# Reshaping a nanobody against a DUF2255 family protein

An aspartate sits on a loop of this DUF2255 family protein from Actinomycetes, offering a negative charge close to a patch of greasy leucines. That mixed surface is the site for a 114-residue nanobody. The structures and outcomes described here come from a structural model, so they are plausible predictions that no experiment has checked.

The target, possibly one domain of a larger protein: MEIATTAWTKDELDAFERVSEIRVAGARRDGSLRSWRIVWHAVVDGQLLVRSVNGPEAQWYVGVLRQLRGGVAWDGEERDVAFVLDDSLDDELDAAYVARYGNGAPTRRLNAEPARGTTLRVDAR

The starting nanobody: QVQLVESGGGLVQAEGSLRLSCLVSGDAFIGYNLGWYRQAPGKQREFVARIYLLGIIKYADSVRGRFTISKDNSKKTLYLQMGSLQPEDTAVYYCRLRSYGDYWGQGTQVTVSS

Predicted structure:
């Protein structure tokens, strides 16, 4: 089983750097999207990464895990995506969250367990 | 309060099998992010296998097809079934739980003789 993905374009990555937040949604089995949820994100090495600030039992995160597919939305744009459980850039993501959002309570929560264990790479489809 | 205790390590001949267990005590066994890691002599600790919420599983490429991770929530136990063992699988194997904290077991030695 393979999910065909493509690289984010330079314009898309630039947009992710400019916007303060994005929305994500997991897909249902029939391909329809679940509810959109605002998340904090960062781009690291050309890859879009997110965490669940409320941990792995948050409804949106559980919804994503069911199919590991869904959508991302930003600035009126929307893209189908695959979600990949990937912790290989966690240290870099910790730093990127601080750089984007400062090191206040929400960022510290993102960079601590259990949120830190929820890292997803978001691949364009 | 959270303790992870590995067992099942030992000496086994190449192509043999071994089953590791990791008992999680305390309130933390909720199945967030449970995994096995290993450290061979002179090397850095490396990922082996991980099980996430909803039973999603990842394996390191070096063990895919040979090792099977599973868990039993009622026994609060994580397992690693290791088959087709080779000398390069020789390492101390560690259980790791990521929940409200990041917890590691003390490790169990697996030695695969040629």
């Amino acid at each position: 089983m393979e999910i065909a993905t493509t690289a984010w374009t330079k314009d898309e990555l630039d947009a992710f750097e400019r916007v303060s937040e994005i929305r994500v949604a997991g897909a249902r089995r029939d391909g329809s999207l679940r509810s959109w949820r605002i998340v904090w994100h960062a781009v690291v090495d050309g890859q879009l990464l997110v965490r669940s600030v409320n941990g792995p039992e948050a409804q949106w995160y559980v919804g994503v895990l069911r199919q590991l597919r869904g959508g991302v939305a930003w600035d009126g744009e929307e893209r189908d995506v695959a979600f990949v459980l990937d912790d290989s850039l966690d240290d870099e993501l910790d730093a990127a969250y601080v750089a984007r959002y400062g090191n206040g309570a929400p960022t510290r929560r993102l960079n601590a367990e259990p949120a830190r264990g929820t890292t997803l790479r978001v691949d364009a489809r | 309060q959270v303790q992870l205790v590995e067992s099942g390590g030992g000496l086994v001949q190449a192509e043999g099998s071994l089953r590791l267990s990791c008992l999680v005590s305390g309130d933390a066994f909720i199945g967030y992010n449970l995994g096995w890691y290993r450290q061979a002599p002179g090397k850095q600790r490396e990922f082996v296998a991980r099980i996430y919420l909803l039973g999603i599983i990842k394996y390191a490429d070096s063990v895919r097809g040979r090792f099977t991770i599973s868990k039993d929530n009622s026994k609060k136990t994580l397992y690693l079934q290791m088959g087709s063992l080779q000398p390069e699988d020789t390492a101390v194997y560690y259980c790791r739980l990521r929940s409200y904290g990041d917890y590691w077991g003390q490790g169990t030695q697996v030695t695969v003789s040629s």

Numbering runs sequentially along each chain, without an antibody scheme. The aspartate is target Asp87, which forms a salt bridge with binder Arg50. The binder's CDR2 loop lies against target Leu65 and Leu85, CDR1 meets Pro56 and Glu57, and CDR3 reaches Glu113 and Pro114.

A script picks the substitutions, always in the binder. Each trial is made from, and compared with, the best design so far, called the reference.

1. Do Leu53 to Ile and Gly101 to Asn render the binder less effective? Leu53 rests against target Pro56 and Leu65, while Gly101 grazes Glu113. Prediction: yes, much less effective. The model finds no convincing bound arrangement. Isoleucine branches closer to the backbone and asparagine lacks glycine's flexibility, so either could disturb its loop.

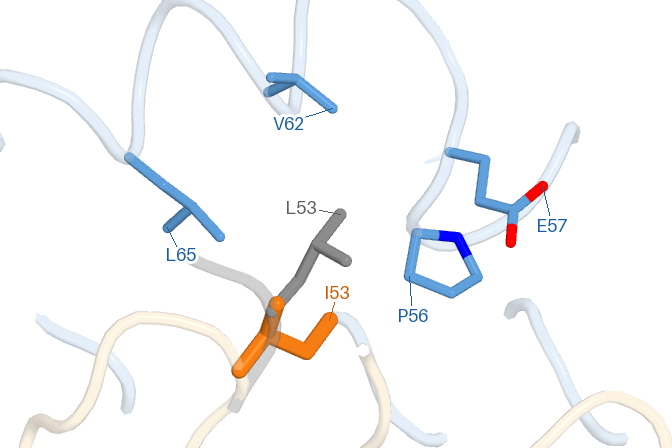
Leu53 to Ile near target Pro56 and Leu65, with the old side chain in gray, the new one in orange and target residues in blue. Throughout, dashed lines are the polar contacts of just the one model drawn; some don't hold up in repeat predictions, and the text doesn't count them.

2. Do Tyr32 to Trp and Leu53 to Pro impair binding? Tyr32 lies against target Pro56 and Glu57, and Leu53 against Pro56 and Leu65. Prediction: no, they improve binding, and the pair becomes the reference. Trp32 keeps the Pro56 contact and Pro53 keeps Leu65. Elsewhere, binder Tyr37 gains a hydrogen bond and Arg96 a salt bridge to target Asp87, although Arg96 also nears the like-charged Arg116. A broader ring and a stiffer loop may together reseat the binder.

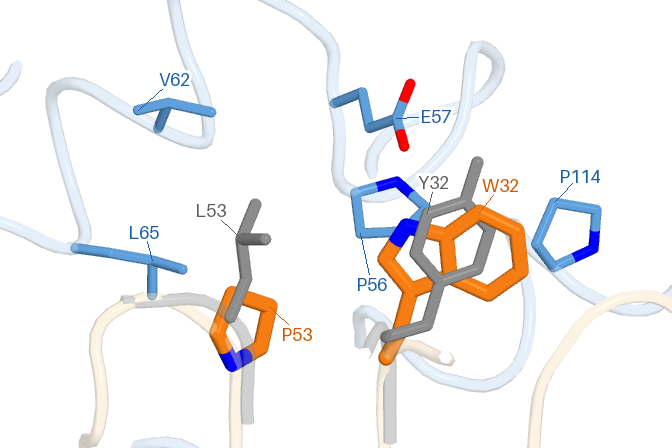
Tyr32 to Trp and Leu53 to Pro beside target Pro56, Glu57 and Leu65.

3. Do Asn33 to Gly and Arg50 to His compromise recognition of the target? Asn33 brushes target Gly117, and Arg50 pairs with Asp87. Prediction: yes, recognition is badly compromised. No reliable complex emerges. Histidine is shorter and mostly uncharged, so it probably cannot sustain the salt bridge, though the new glycine may also contribute.

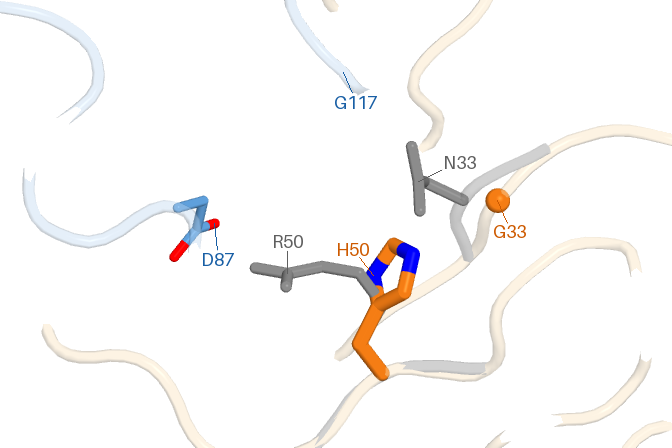
Arg50 to His and Asn33 to Gly, laid onto the earlier pose, near target Asp87 and Gly117.

4. Would Tyr52 to His and Gly101 to Arg leave the binder binding any differently from the reference? Tyr52 covers target Leu85, and Gly101 is at the fringe of Glu113. Prediction: yes, far more weakly. The binder's placement becomes uncertain. A smaller, more polar ring may cover leucine poorly, or arginine may not fit where glycine sits.

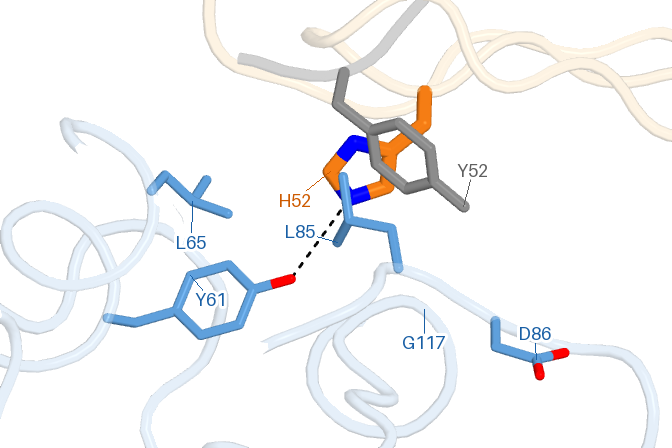
Tyr52 to His among target Tyr61, Leu65 and Leu85.

5. Do Ser99 to Trp and Gly101 to Pro make the binder less effective? Both old residues lightly touch target Glu113, and Ser99 also skims Pro114. Prediction: yes, far less effective. The model cannot dock the variant with confidence. Added bulk and a constrained backbone could each distort CDR3.

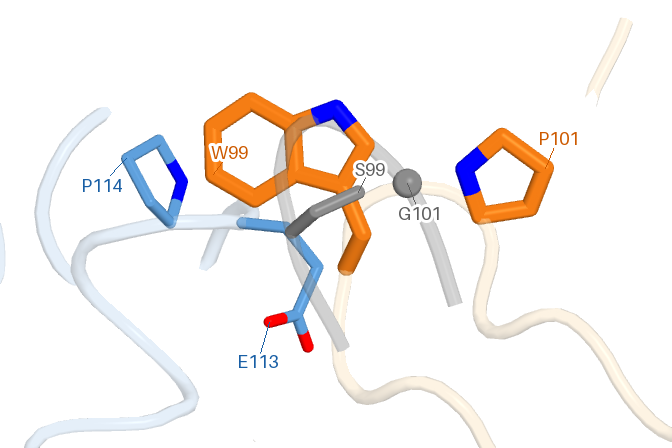
Ser99 to Trp and Gly101 to Pro, laid onto the earlier pose, by target Glu113 and Pro114.

6. Do Leu54 to Ile and Tyr100 to Thr impair binding? Leu54 leans on Leu65 and Arg66 in a target helix, while Tyr100 just reaches Glu113. Prediction: yes, binding is severely impaired. No dependable binding mode remains. One change is conservative and the other affects a marginal contact, so the contacts do not explain a loss this large.

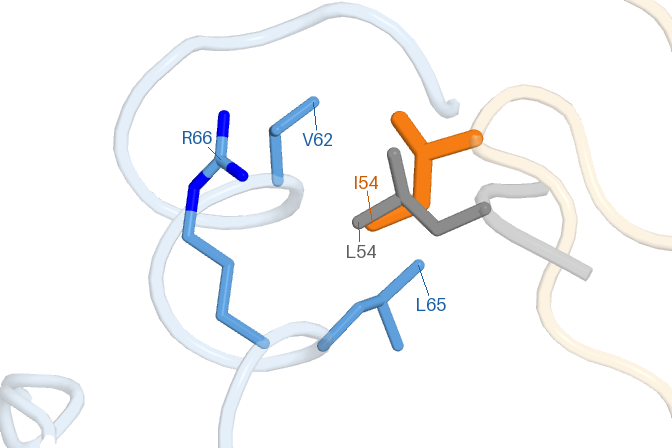
Leu54 to Ile against target Val62, Leu65 and Arg66.

7. Do Asn33 to Tyr and Arg98 to Tyr compromise recognition? Asn33 grazes target Gly117. Arg98 forms salt bridges with Asp87, Asp90 and Glu113, despite the nearby target Arg116. Prediction: yes, recognition suffers greatly. The model settles on no clear complex. Removing a positive charge from among these acids is a likely cause, although a large ring at position 33 could also crowd the interface.

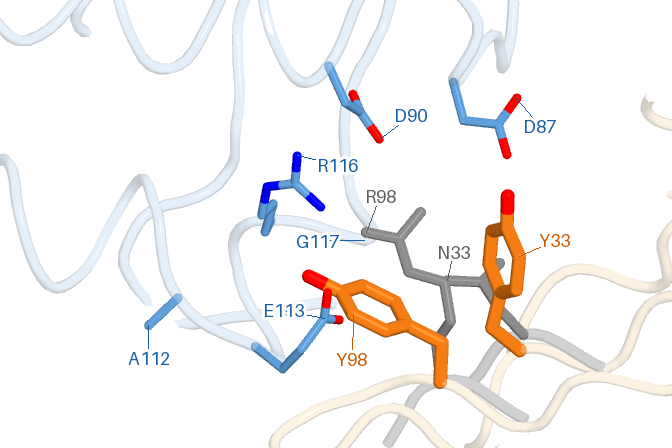
Arg98 to Tyr and Asn33 to Tyr, laid onto the earlier pose, near target Asp87, Asp90, Glu113 and Gly117.

8. Would Arg96 to Lys and Arg98 to Asn change how the binder binds? Both arginines pair with target Asp87 and lie near Arg116, and Arg98 also reaches Asp90 and Glu113. Prediction: yes, it binds much more weakly. No trustworthy arrangement is found. Lysine keeps the charge but loses arginine's broad hydrogen-bonding tip, and asparagine gives up both charge and reach. Either might unravel the salt bridges.

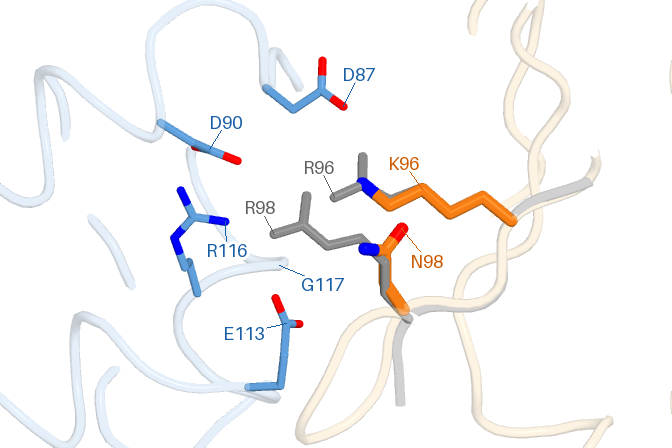
Arg96 to Lys and Arg98 to Asn, laid onto the earlier pose, facing target Asp87, Asp90 and Glu113.

9. Does Tyr52 to Arg render the binder less effective? The tyrosine sits against Leu85 on a target strand. Prediction: yes, far less effective. This substitution alone leaves the model unsure where the binder goes. Together with the histidine in trial 4, it suggests that Leu85 favors a broad, largely nonpolar partner, even with target acids next door.

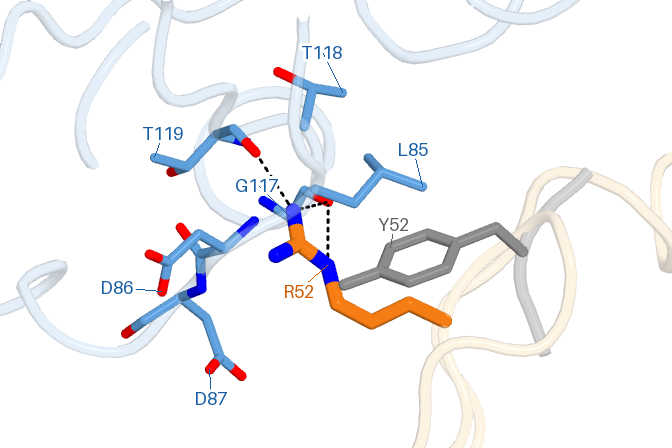
Tyr52 to Arg near target Leu85, Asp86 and Asp87.

10. Do Gly55 to Asp and Ile56 to Val impair binding? Gly55 has no consistent target contact, while Ile56 lies across target Leu65 and Leu85. Prediction: no, they greatly improve binding, and both enter the reference. Asp55 stays clear of the target, and Val56 only brushes Leu65, Leu68 and Leu85. However, binder Leu54 now meets target Val62, and Arg98 presses against Glu113. The gain may come from a better-seated loop, with the credit belonging to the pair.

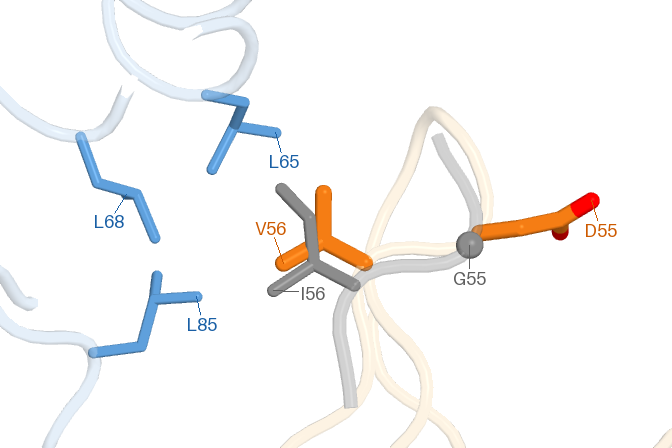
Ile56 to Val and Gly55 to Asp near target Leu65, Leu68 and Leu85.

11. Do Val56 to Asn and Tyr100 to Phe compromise recognition? Val56 skims the target's leucine patch, and Tyr100 now rests on Pro114. Prediction: yes, recognition is strongly compromised. Asn56 hydrogen-bonds to the Leu65 backbone and contacts Leu85, but Phe100 only grazes Glu113, and binder Leu54 loses Val62. The new hydrogen bond apparently cannot repay the lost packing or the cost of putting a polar group among leucines.

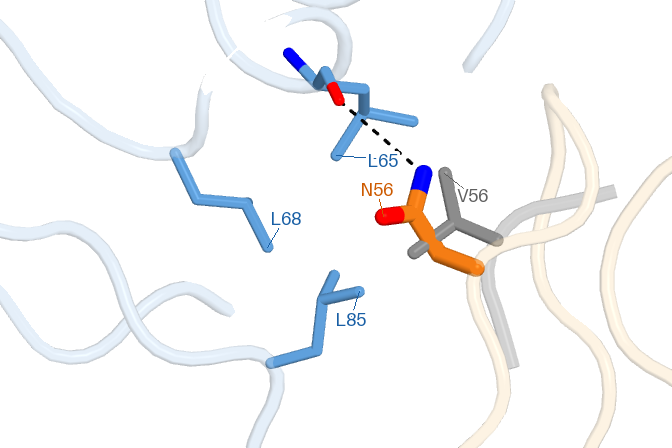
Val56 to Asn beside target Leu65, Leu68 and Leu85.

12. Would Ser99 to Asn and Asp102 to Leu leave binding any different? Ser99 brushes target Glu113 and Pro114, while Asp102 sits against Glu113 despite their matching charges. Prediction: yes, much weaker. The model offers no credible complex. Removing a repulsion should help in principle, so the contacts give no explanation, and either residue may instead support the shape of CDR3.

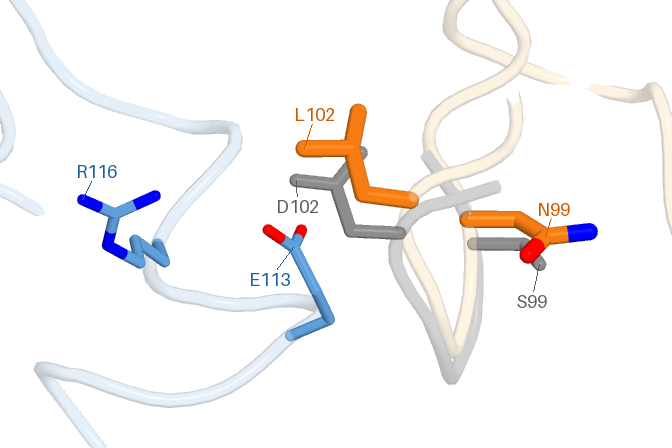
Ser99 to Asn and Asp102 to Leu near target Glu113 and Arg116.

13. Do Arg98 to Asn and Tyr100 to His make the binder less effective? Arg98 pairs with target Asp90 and Glu113 and lies against Gly117, while Tyr100 contacts Pro114. Prediction: yes, much less effective. The bound position is poorly defined. Every variant lacking Arg98 has fared badly, which points to its charge and reach, although each also carries a second substitution.

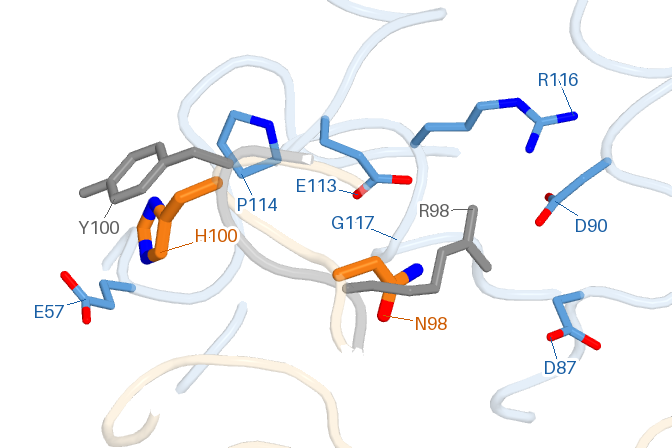
Arg98 to Asn and Tyr100 to His near target Asp90, Glu113 and Pro114.

14. Does Phe29 to Asn impair binding? This CDR1 phenylalanine makes no lasting contact with the target. Prediction: no, it improves binding by a wide margin, and Asn29 joins the reference. The asparagine just reaches target Glu57. Binder Val56 settles onto Leu65, while Tyr100 eases off Pro114. These small shifts hardly account for the gain, which may reflect a change in how CDR1 folds.

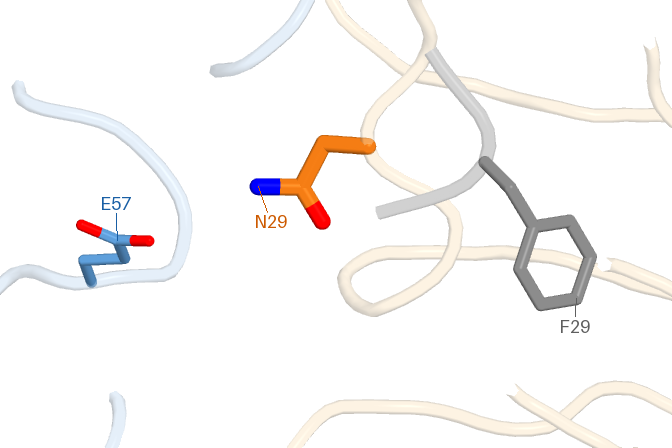
Phe29 to Asn near target Glu57, with the old binder laid onto the new pose.

15. Does Leu54 to Ile compromise recognition? Leu54 now lies against target Val62 and Arg66. Prediction: no, recognition is about the same, and the reference keeps leucine. Ile54 retains both contacts and adds Leu65, so either hydrophobic shape seems to suit this helix. The loss in trial 6 may therefore reflect Thr100, the combination or the earlier reference.

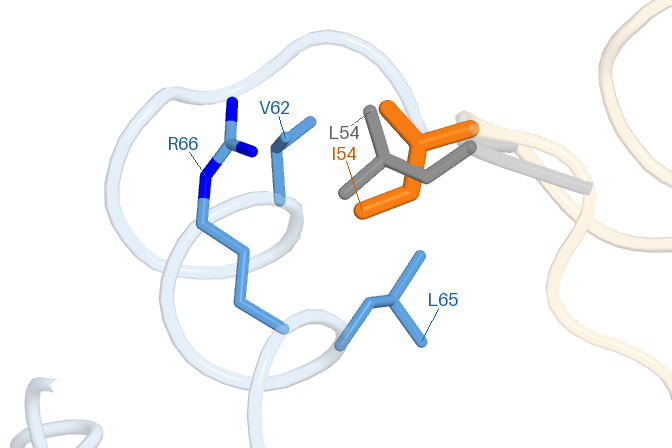
Leu54 to Ile alongside target Val62, Leu65 and Arg66.

16. Would Tyr100 to Asp leave the binder binding any differently? The tyrosine now only skims target Glu113 and Pro114. Prediction: no, essentially no differently, so the reference stands. Asp100 grazes Glu113, and binder Arg98 regains its salt bridge with Asp87. The ring seems dispensable in this reference, probably because it sits at the edge of the interface.

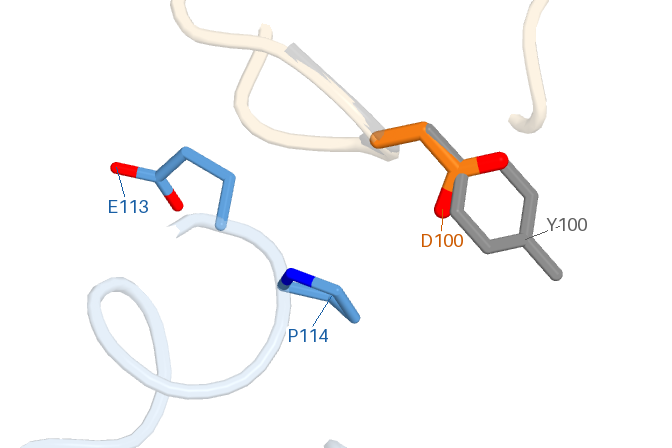
Tyr100 to Asp near target Glu113 and Pro114.

17. Do Leu54 to Asp and Ser99 to Gln render the binder less effective? Leu54 contacts target Val62 and Arg66, and Ser99 brushes Glu113 and Pro114. Prediction: yes, far less effective. No convincing complex forms. A charge against Val62 is probably costly even with Arg66 nearby, but every variant with a larger residue at position 99 has also done poorly, so the cause is unresolved.

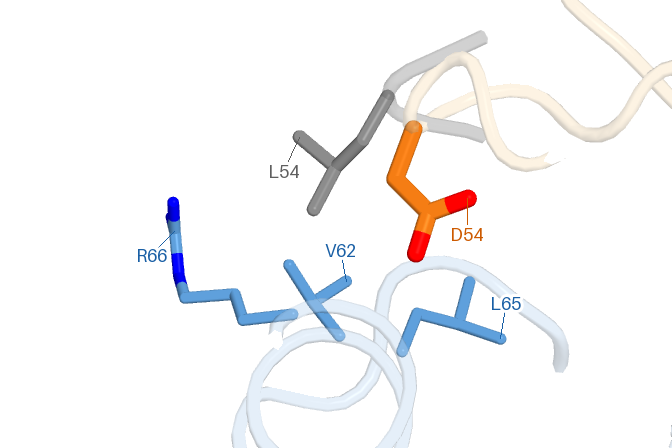
Leu54 to Asp, laid onto the earlier pose, by target Val62, Leu65 and Arg66.

18. Does Val56 to Gly impair binding? The valine rests on target Leu65. Prediction: yes, binding is greatly impaired, and the reference is kept. The model can no longer place the binder reliably. Glycine removes the nonpolar side chain and loosens the backbone, and both effects could unseat CDR2.

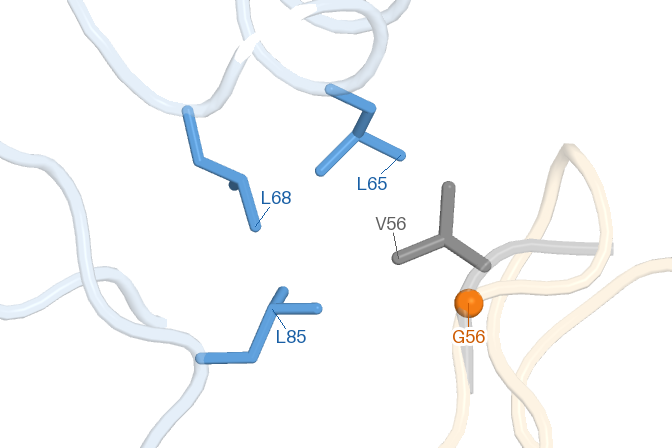
Val56 to Gly near target Leu65, Leu68 and Leu85.

The best design overall comes from trial 14 and carries Phe29 to Asn, Tyr32 to Trp, Leu53 to Pro, Gly55 to Asp and Ile56 to Val. It is predicted to bind far better than the starting nanobody, with a confidently modelled interface.

Its sequence: QVQLVESGGGLVQAEGSLRLSCLVSGDANIGWNLGWYRQAPGKQREFVARIYPLDVIKYADSVRGRFTISKDNSKKTLYLQMGSLQPEDTAVYYCRLRSYGDYWGQGTQVTVSS

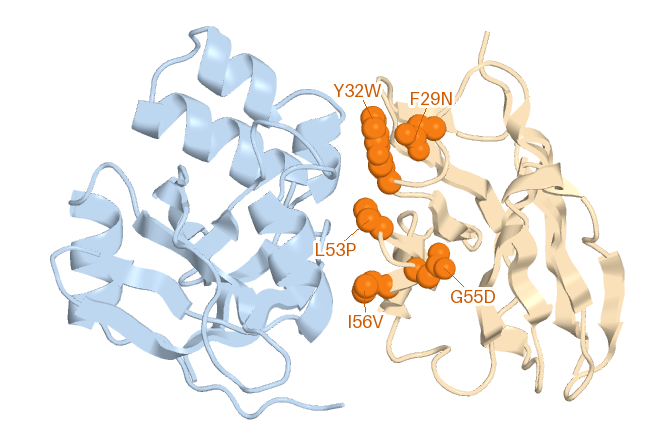
The final complex, with the target in pale blue, the binder in pale orange and the side chains that differ from the start as orange spheres.

So what does this target want? The predictions favor nonpolar cover for its leucine patch and the adjoining helix: binder Tyr52 on Leu85, Pro53 and Val56 on Leu65, and leucine or isoleucine at 54 against Val62 and Arg66. Binder Lys58 adds a hydrogen bond to the Leu85 backbone.

For the target's acids, they favor arginines. Binder Arg50 and Arg96 pair with Asp87, helped by a hydrogen bond from Tyr37, while Arg98 bridges Asp90 and Glu113. In CDR1, Trp32 spreads over target Pro56, Glu57 and Pro114, Asn33 hydrogen-bonds to the Gly117 backbone, and asparagine is preferred to phenylalanine at 29 despite making little contact.

The clearest things to avoid, according to the model, are arginine at 52 and glycine at 56, each damaging alone. Paired substitutions also argue, less directly, against replacing the interface arginines, putting polar groups at 54 or 56, or enlarging Ser99 or Gly101.